# Substitutions at a nanobody's interface with a CHRD domain-containing protein

The target is a CHRD domain-containing protein from Pseudomonadota, possibly a single domain of it. The binder is a 119-residue nanobody, numbered sequentially rather than by an antibody scheme. All structures and binding effects here are computed, and none is measured.

Target: MRMRTLFSMLALTVAAPAAAQTAAPMNPGQAIEAVAASKTGAVEGVFEFVVASAGAGGFSVYLNSAANYRDPGNLTIELHSAAIAALKQKLGGYPEDLLTGKRVRVKGIARRVPVGAHFQTRIAVDSVAQIEILG

Starting nanobody: QVQLVESGGGLVQAGGSLRLSCGASGTIADIITEGWYRQASGKQRELVASIDSDGNPGYADSVKGRFTISRDNAKNTVYLQMNSLKPEDTAVYYCKALEDGDSGFKDYWGQGTQVTVSS

The predicted pose of the binder on its target:
Amino acid sequence: MRMRTLFSMLALTVAAPAAAQTAAPMNPGQAIEAVAASKTGAVEGVFEFVVASAGAGGFSVYLNSAANYRDPGNLTIELHSAAIAALKQKLGGYPEDLLTGKRVRVKGIARRVPVGAHFQTRIAVDSVAQIEILG
Amino acid sequence: QVQLVESGGGLVQAGGSLRLSCGASGTIADIITEGWYRQASGKQRELVASIDSDGNPGYADSVKGRFTISRDNAKNTVYLQMNSLKPEDTAVYYCKALEDGDSGFKDYWGQGTQVTVSS
């Protein structure tokens, strides 16, 4: 007598897609070295540091990685109006008052910019989507 | 101590023009931003116009198209050209410089100049 063959359902485990990898964030020293090595004076990337000092000037907010901006290791985030407005809503206060001592991660372009007789390496932030506050 | 000094204020009829100047009594080494603020009687001080170290200007919505900020680096002087003046522009106008220096950020303020726009 014939035995019935049972077809087992093949369970396909669908692996979740791997999260898109981002490049490891540059610290201020790495960012400055990369800008110095760049032929255009500009480097696109992801950058991360603890805000050592912050100030508002005109329609911009400046976040430094060092207390002394002339420190050769200083990296500056320049927040523009749309980013400031969105951060103010998110933080419940002014970014320049609330971000000192916070770790920030920013996606953008680091450029060498003249300031008086010196240079800063700056990252312009036009959108809150470019910046994340890690704590 | 460096002082900022405003000049060019006064009384003007509506529709008129004034040019404000802001000079310094000495050198501020590392100015990152300069700006003009105004304070009307009984109001909070508000930012009117700014200019960054690259010469890029910014304006409050209430003055766009009427006011122009500029800097003469040779004279170390910042100007505010005010055209099409309105009674609502009546205020004390202050210049400010933000220094990003060795001890962190520092503000320098002028003493102000009165602008009065008559109807």

The nanobody starts out lying across the target's strands and neighboring loops. CDR1 reaches target Y62, Y69 and R70, while framework L47 and CDR2's S50 rest on target G58 and F59. CDR3 covers the strand at target S53–G57 and extends to R70.

## CDR2 and CDR3 contacts

Step 1 is S50W/D100F. Binder S50 rests on target G58 and F59, while D100 hydrogen-bonds to target N64 and Q120 and lies against Y69. In silico, affinity falls far below the starting design's. No reliable pose emerges. Crowding at 50 or lost hydrogen bonds at 100 could be responsible.

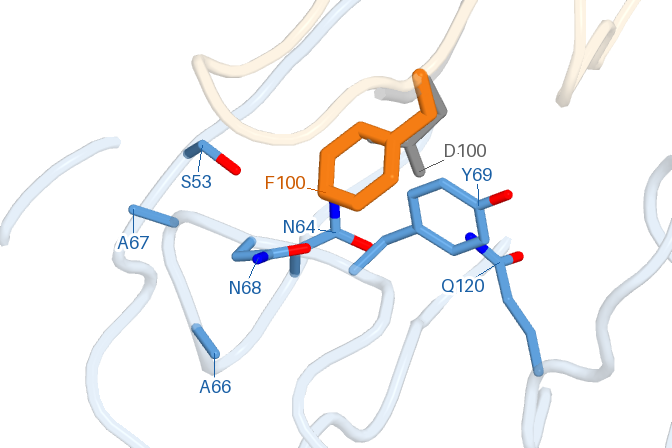
D100F laid onto the earlier pose near target N64, Y69 and Q120, with the old side chain gray, the new one orange and target residues blue. In every panel, a dashed line is a polar contact in that particular model; the text counts only contacts that most of the models share.

Step 2 is D52M/S53N. Binder D52 sits near the like charge of target E78, and binder S53 hydrogen-bonds to the target's P114 backbone. The predicted effect is to weaken binding greatly. The model cannot place the variant with confidence, so any relief of charge repulsion appears insufficient.

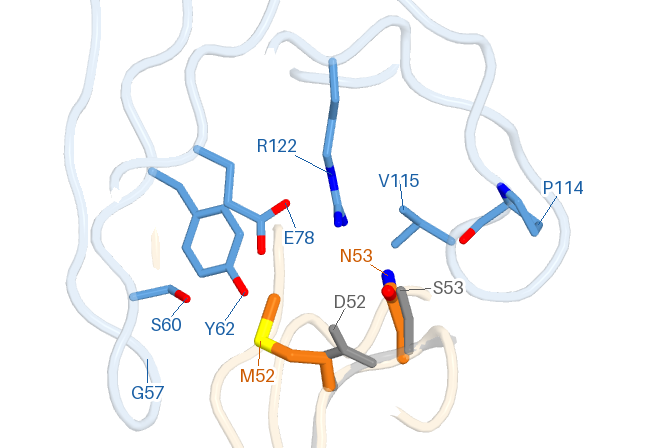
D52M/S53N laid onto the earlier pose near target E78, P114 and V115.

Step 3, S53T/G104I, changes the same serine and a binder glycine that grazes target A67. From what the model says, the pair likely diminishes binding sharply. The pose is uncertain. Replacing glycine with a branched residue may strain CDR3, but the two effects cannot be separated.

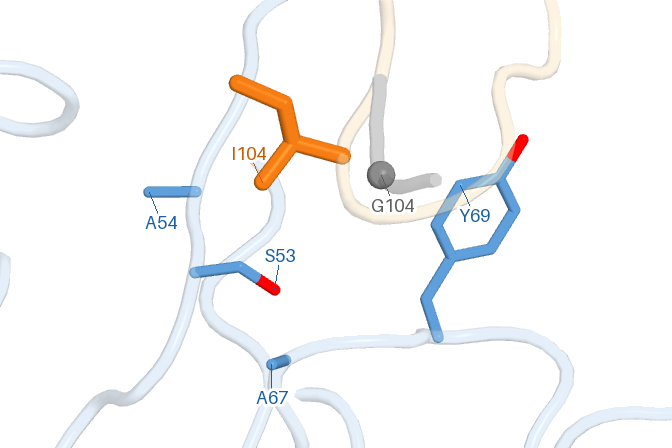
G104I with target S53, A54, A67 and Y69.

Step 4 is F105Y. Binder F105 lies on target S53, A54, G55, Y62 and N64. The computed outcome, against the starting design, is a loss. No dependable pose is found, and the added hydroxyl may fit poorly on this closely packed patch.

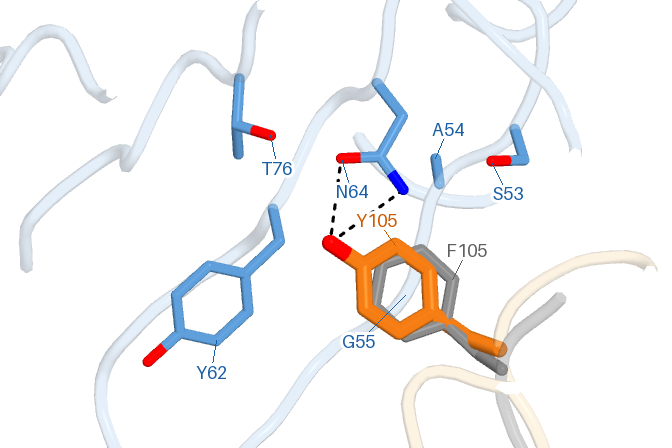
F105Y with target S53–G55, Y62 and N64.

## CDR1 and the surrounding contacts

Step 5 is I32F, at a binder residue touching target Y62 and R122. Taken on its own, it appears to favor binding strongly in the model, and it is carried forward. F32 keeps the Y62 contact as the pose shifts. Binder D102 gains a hydrogen bond to target N68, and the F105 backbone gains one to target S53. A ring against the tyrosine may seat the whole nanobody better.

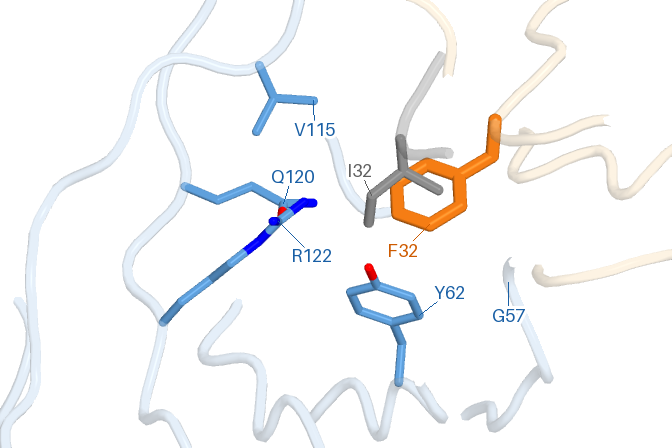
I32F with target Y62, V115 and R122.

Step 6 is S50H. Binder S50 now only brushes target G58 and F59. In silico, affinity declines steeply relative to the best design so far. There is no trustworthy pose, and the contacts do not explain why.

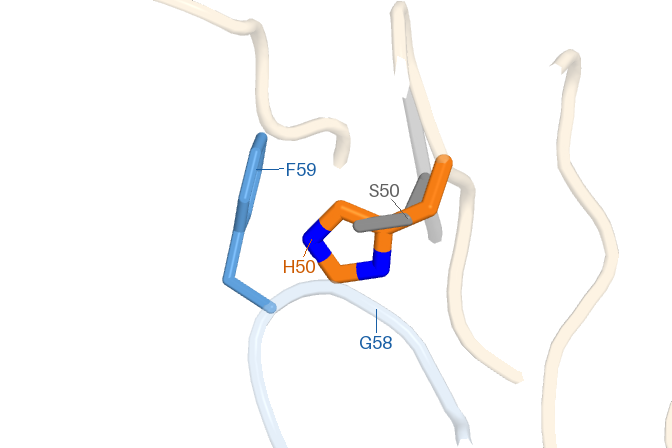
S50H with target G58 and F59.

Step 7 is F32Y/F105I. Binder F32 touches target Y62, while F105 covers its strand patch and bonds to target S53 through its backbone. The pair is predicted to weaken binding severely. The pose is unresolved. Isoleucine may cover the patch less well than a flat ring, though the new hydroxyl at 32 could also matter.

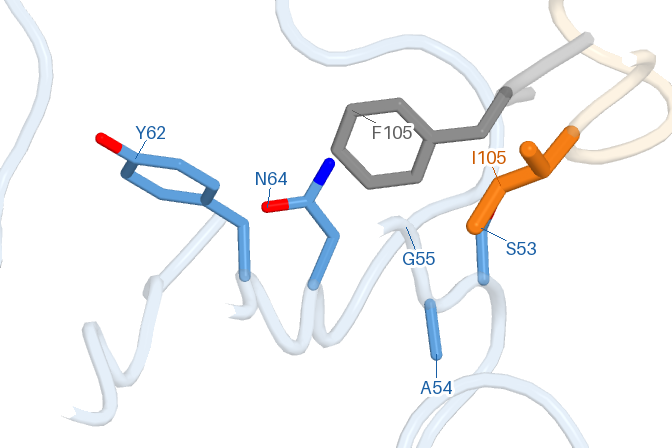
F105I laid onto the earlier pose near target S53–G55, Y62 and N64.

Step 8 is S103G, at a binder residue just within reach of target A67. From what the model says, it likely diminishes binding. The faint contact persists, and binder D100 gains a hydrogen bond to target N64. The contacts do not account for the loss, but a floppier CDR3 might.

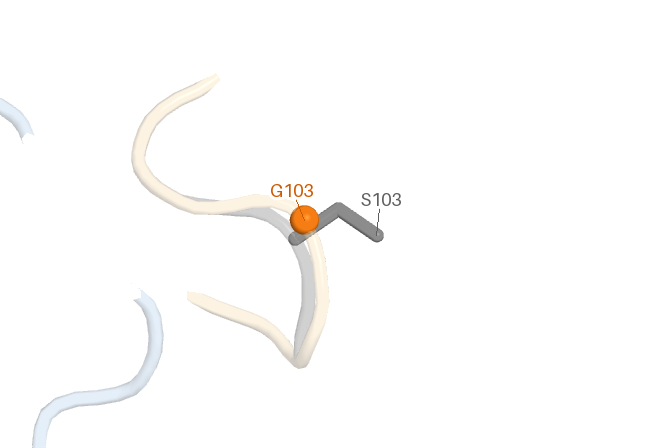
S103G, with no target residue close enough to be drawn.

## Around the target's G57–F59 segment

Step 9 is T33D/S50H. Binder T33 rests on target G57, and S50 skims target G58 and F59. The modelled outcome, compared with the best design so far, is a gain, and both substitutions are kept. D33 stays on G57 and hydrogen-bonds to the target's G58 backbone, while H50 settles against G58 and F59. Since S50H alone fares badly, D33 seems to make the histidine workable, perhaps by anchoring this loop. T33D is not tested alone.

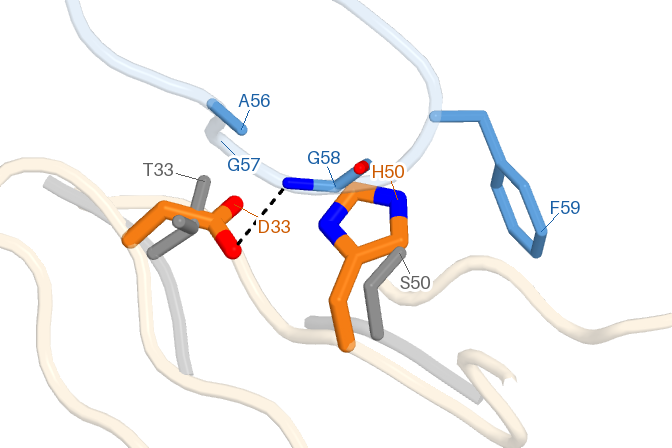
T33D/S50H with target A56, G57, G58 and F59.

Step 10 is H50L, replacing the binder ring that lies on target G58 and F59. Taken on its own, it appears to disfavor binding heavily in the model. No convincing pose results. Leucine may lack the flat shape or polarity that suits this spot when D33 is present.

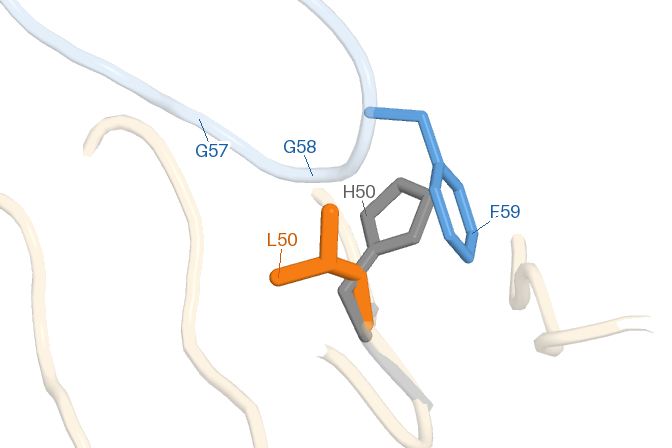
H50L laid onto the earlier pose near target G57, G58 and F59.

Step 11 is G58F, at the binder's own G58, which lightly touches target F59. In silico, affinity drops far below that of the best design so far. The placement is unreliable, possibly because a ring crowds the interface or distorts CDR2.

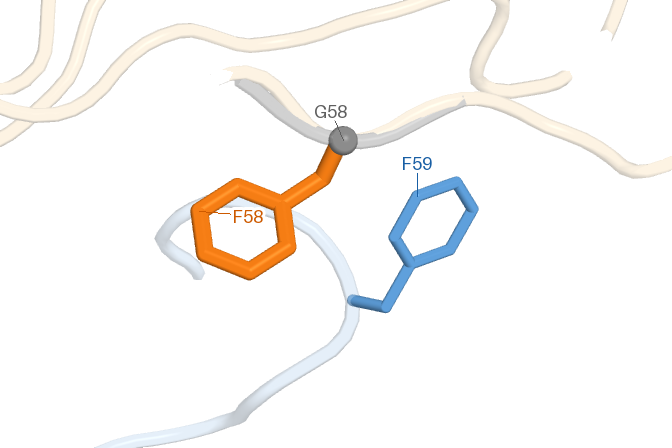
Binder G58F laid onto the earlier pose near target F59.

## CDR1 and the face around target Y62 and Y69

Step 12 is F32M/D100W. Binder F32 now touches target Y62 and Y69. D100 lies against target Y69 and R70, holding R70 by a salt bridge and a backbone hydrogen bond. The expected effect is to weaken binding greatly. M32 touches only Y62, and W100 rests on N64 and Y69. Binder D102 also loses its R70 salt bridge, L98 its contact with target G55, and F105 its backbone hydrogen bond. Extra bulk seems a poor exchange for this network, though either substitution may contribute.

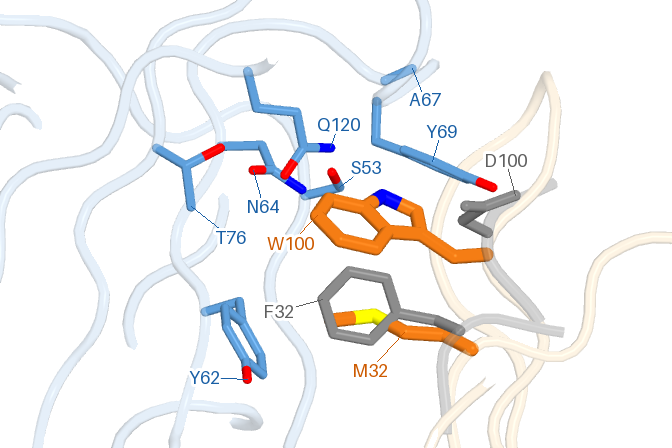
F32M/D100W with target Y62, N64 and Y69.

Step 13 is D33Y. Binder D33 touches target G57 and bonds to the target's G58 backbone. From what the model says, the change likely diminishes binding drastically. No pose is well supported. Tyrosine is probably too long to reproduce that close backbone contact.

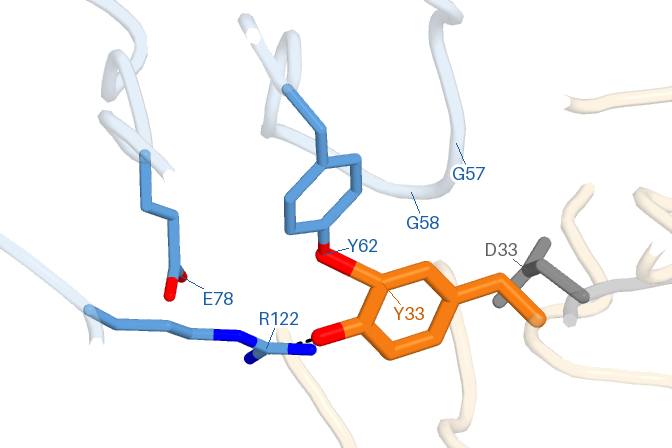
D33Y with target G57, G58 and Y62.

Step 14 is F32L, at the binder ring touching both target tyrosines. The predicted outcome against the best design so far is a loss. L32 retains only Y69, and binder L98 leaves target G55, although D100 gains a hydrogen bond to the Y69 backbone. Leucine seems too small to span both rings.

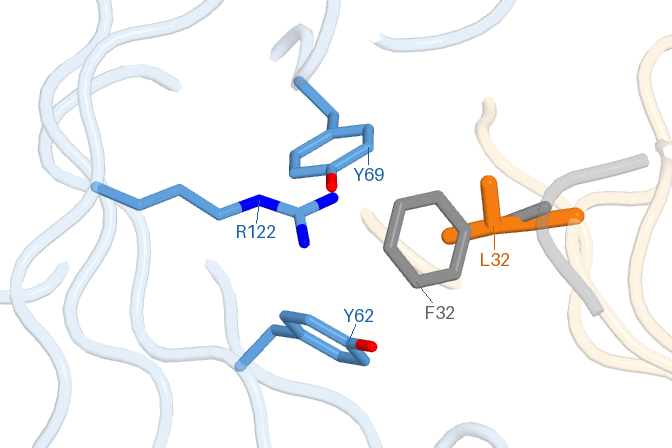
F32L with target Y62, Y69 and R122.

Step 15 is D30N/D33T. Binder D30 forms a salt bridge with target R70, and D33 holds the target's G58 backbone. Taken together, the substitutions appear to disfavor binding strongly in the model. The pose is in doubt. The pair removes a charge facing R70 and recreates the T33 and H50 combination of step 6, and either could be costly.

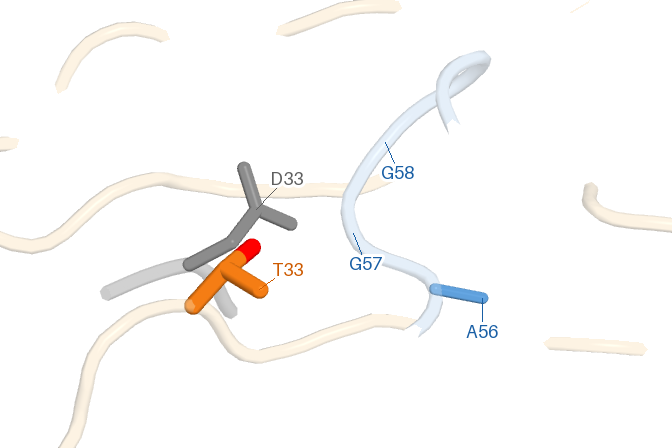
D33T with target A56, G57 and G58.

Step 16 is F32W/S53L. Binder F32 spans target Y62 and Y69, and binder S53 is in slight contact with target V115. In silico, affinity improves over the best design so far, and both are kept. W32 touches both tyrosines and V115, while L53 lies on Y69 and V115. Binder L98 adds target A56. D100 gives up its R70 salt bridge but bonds to N64 and touches N68, and F105 loses a Y69 contact. The two larger side chains plausibly fill one hydrophobic patch, though neither can be credited separately.

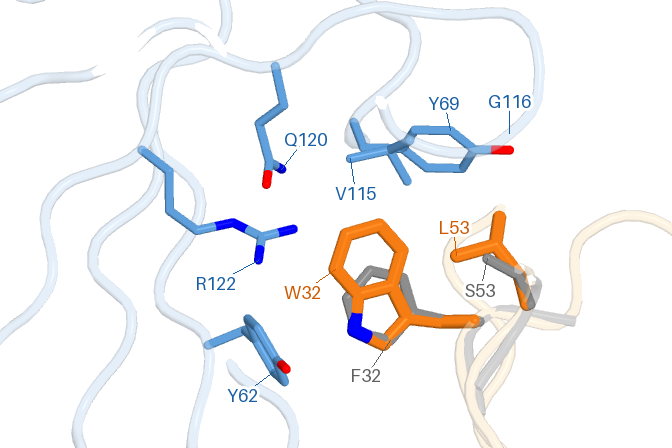
F32W/S53L with target Y62, Y69 and V115.

## What the target wants

The best design overall carries I32W/T33D/S50H/S53L. It has a confidently modelled interface and is predicted to bind far better than the starting nanobody.

Final nanobody: QVQLVESGGGLVQAGGSLRLSCGASGTIADIWDEGWYRQASGKQRELVAHIDLDGNPGYADSVKGRFTISRDNAKNTVYLQMNSLKPEDTAVYYCKALEDGDSGFKDYWGQGTQVTVSS

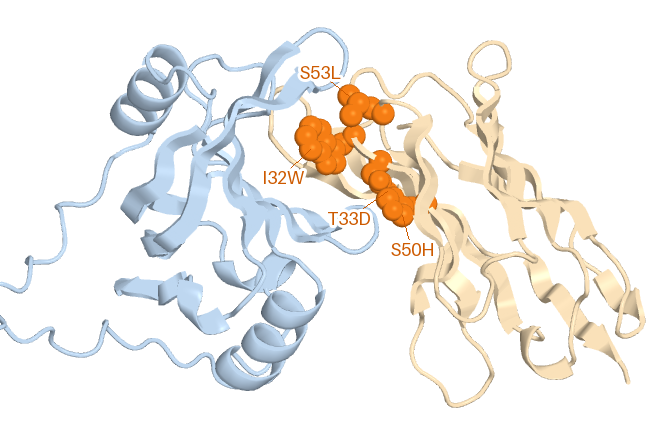
The final complex, with the target pale blue, the binder pale orange and side chains that differ from the start as orange spheres.

The predictions favor an aromatic ring at binder position 32 against target Y62 and Y69. Phenylalanine beats isoleucine and leucine there, and tryptophan paired with L53 also reaches target V115. At the target's G57–F59 segment, they favor D33 bonding to the backbone together with H50 lying alongside. They also favor keeping binder F105 on the target's S53–G55 strand, where even tyrosine does worse.

The best design retains binder D30 and D102 as salt-bridge partners for target R70, and D100 as a hydrogen-bonding partner for N64 and Y69, although none is tested alone. The predictions argue against H50 with T33, leucine at 50, bulky rings at binder 33 or 58, and glycine at 103. Large aromatics at 100 and isoleucine at 104 are also suspect, on the weaker evidence of paired substitutions.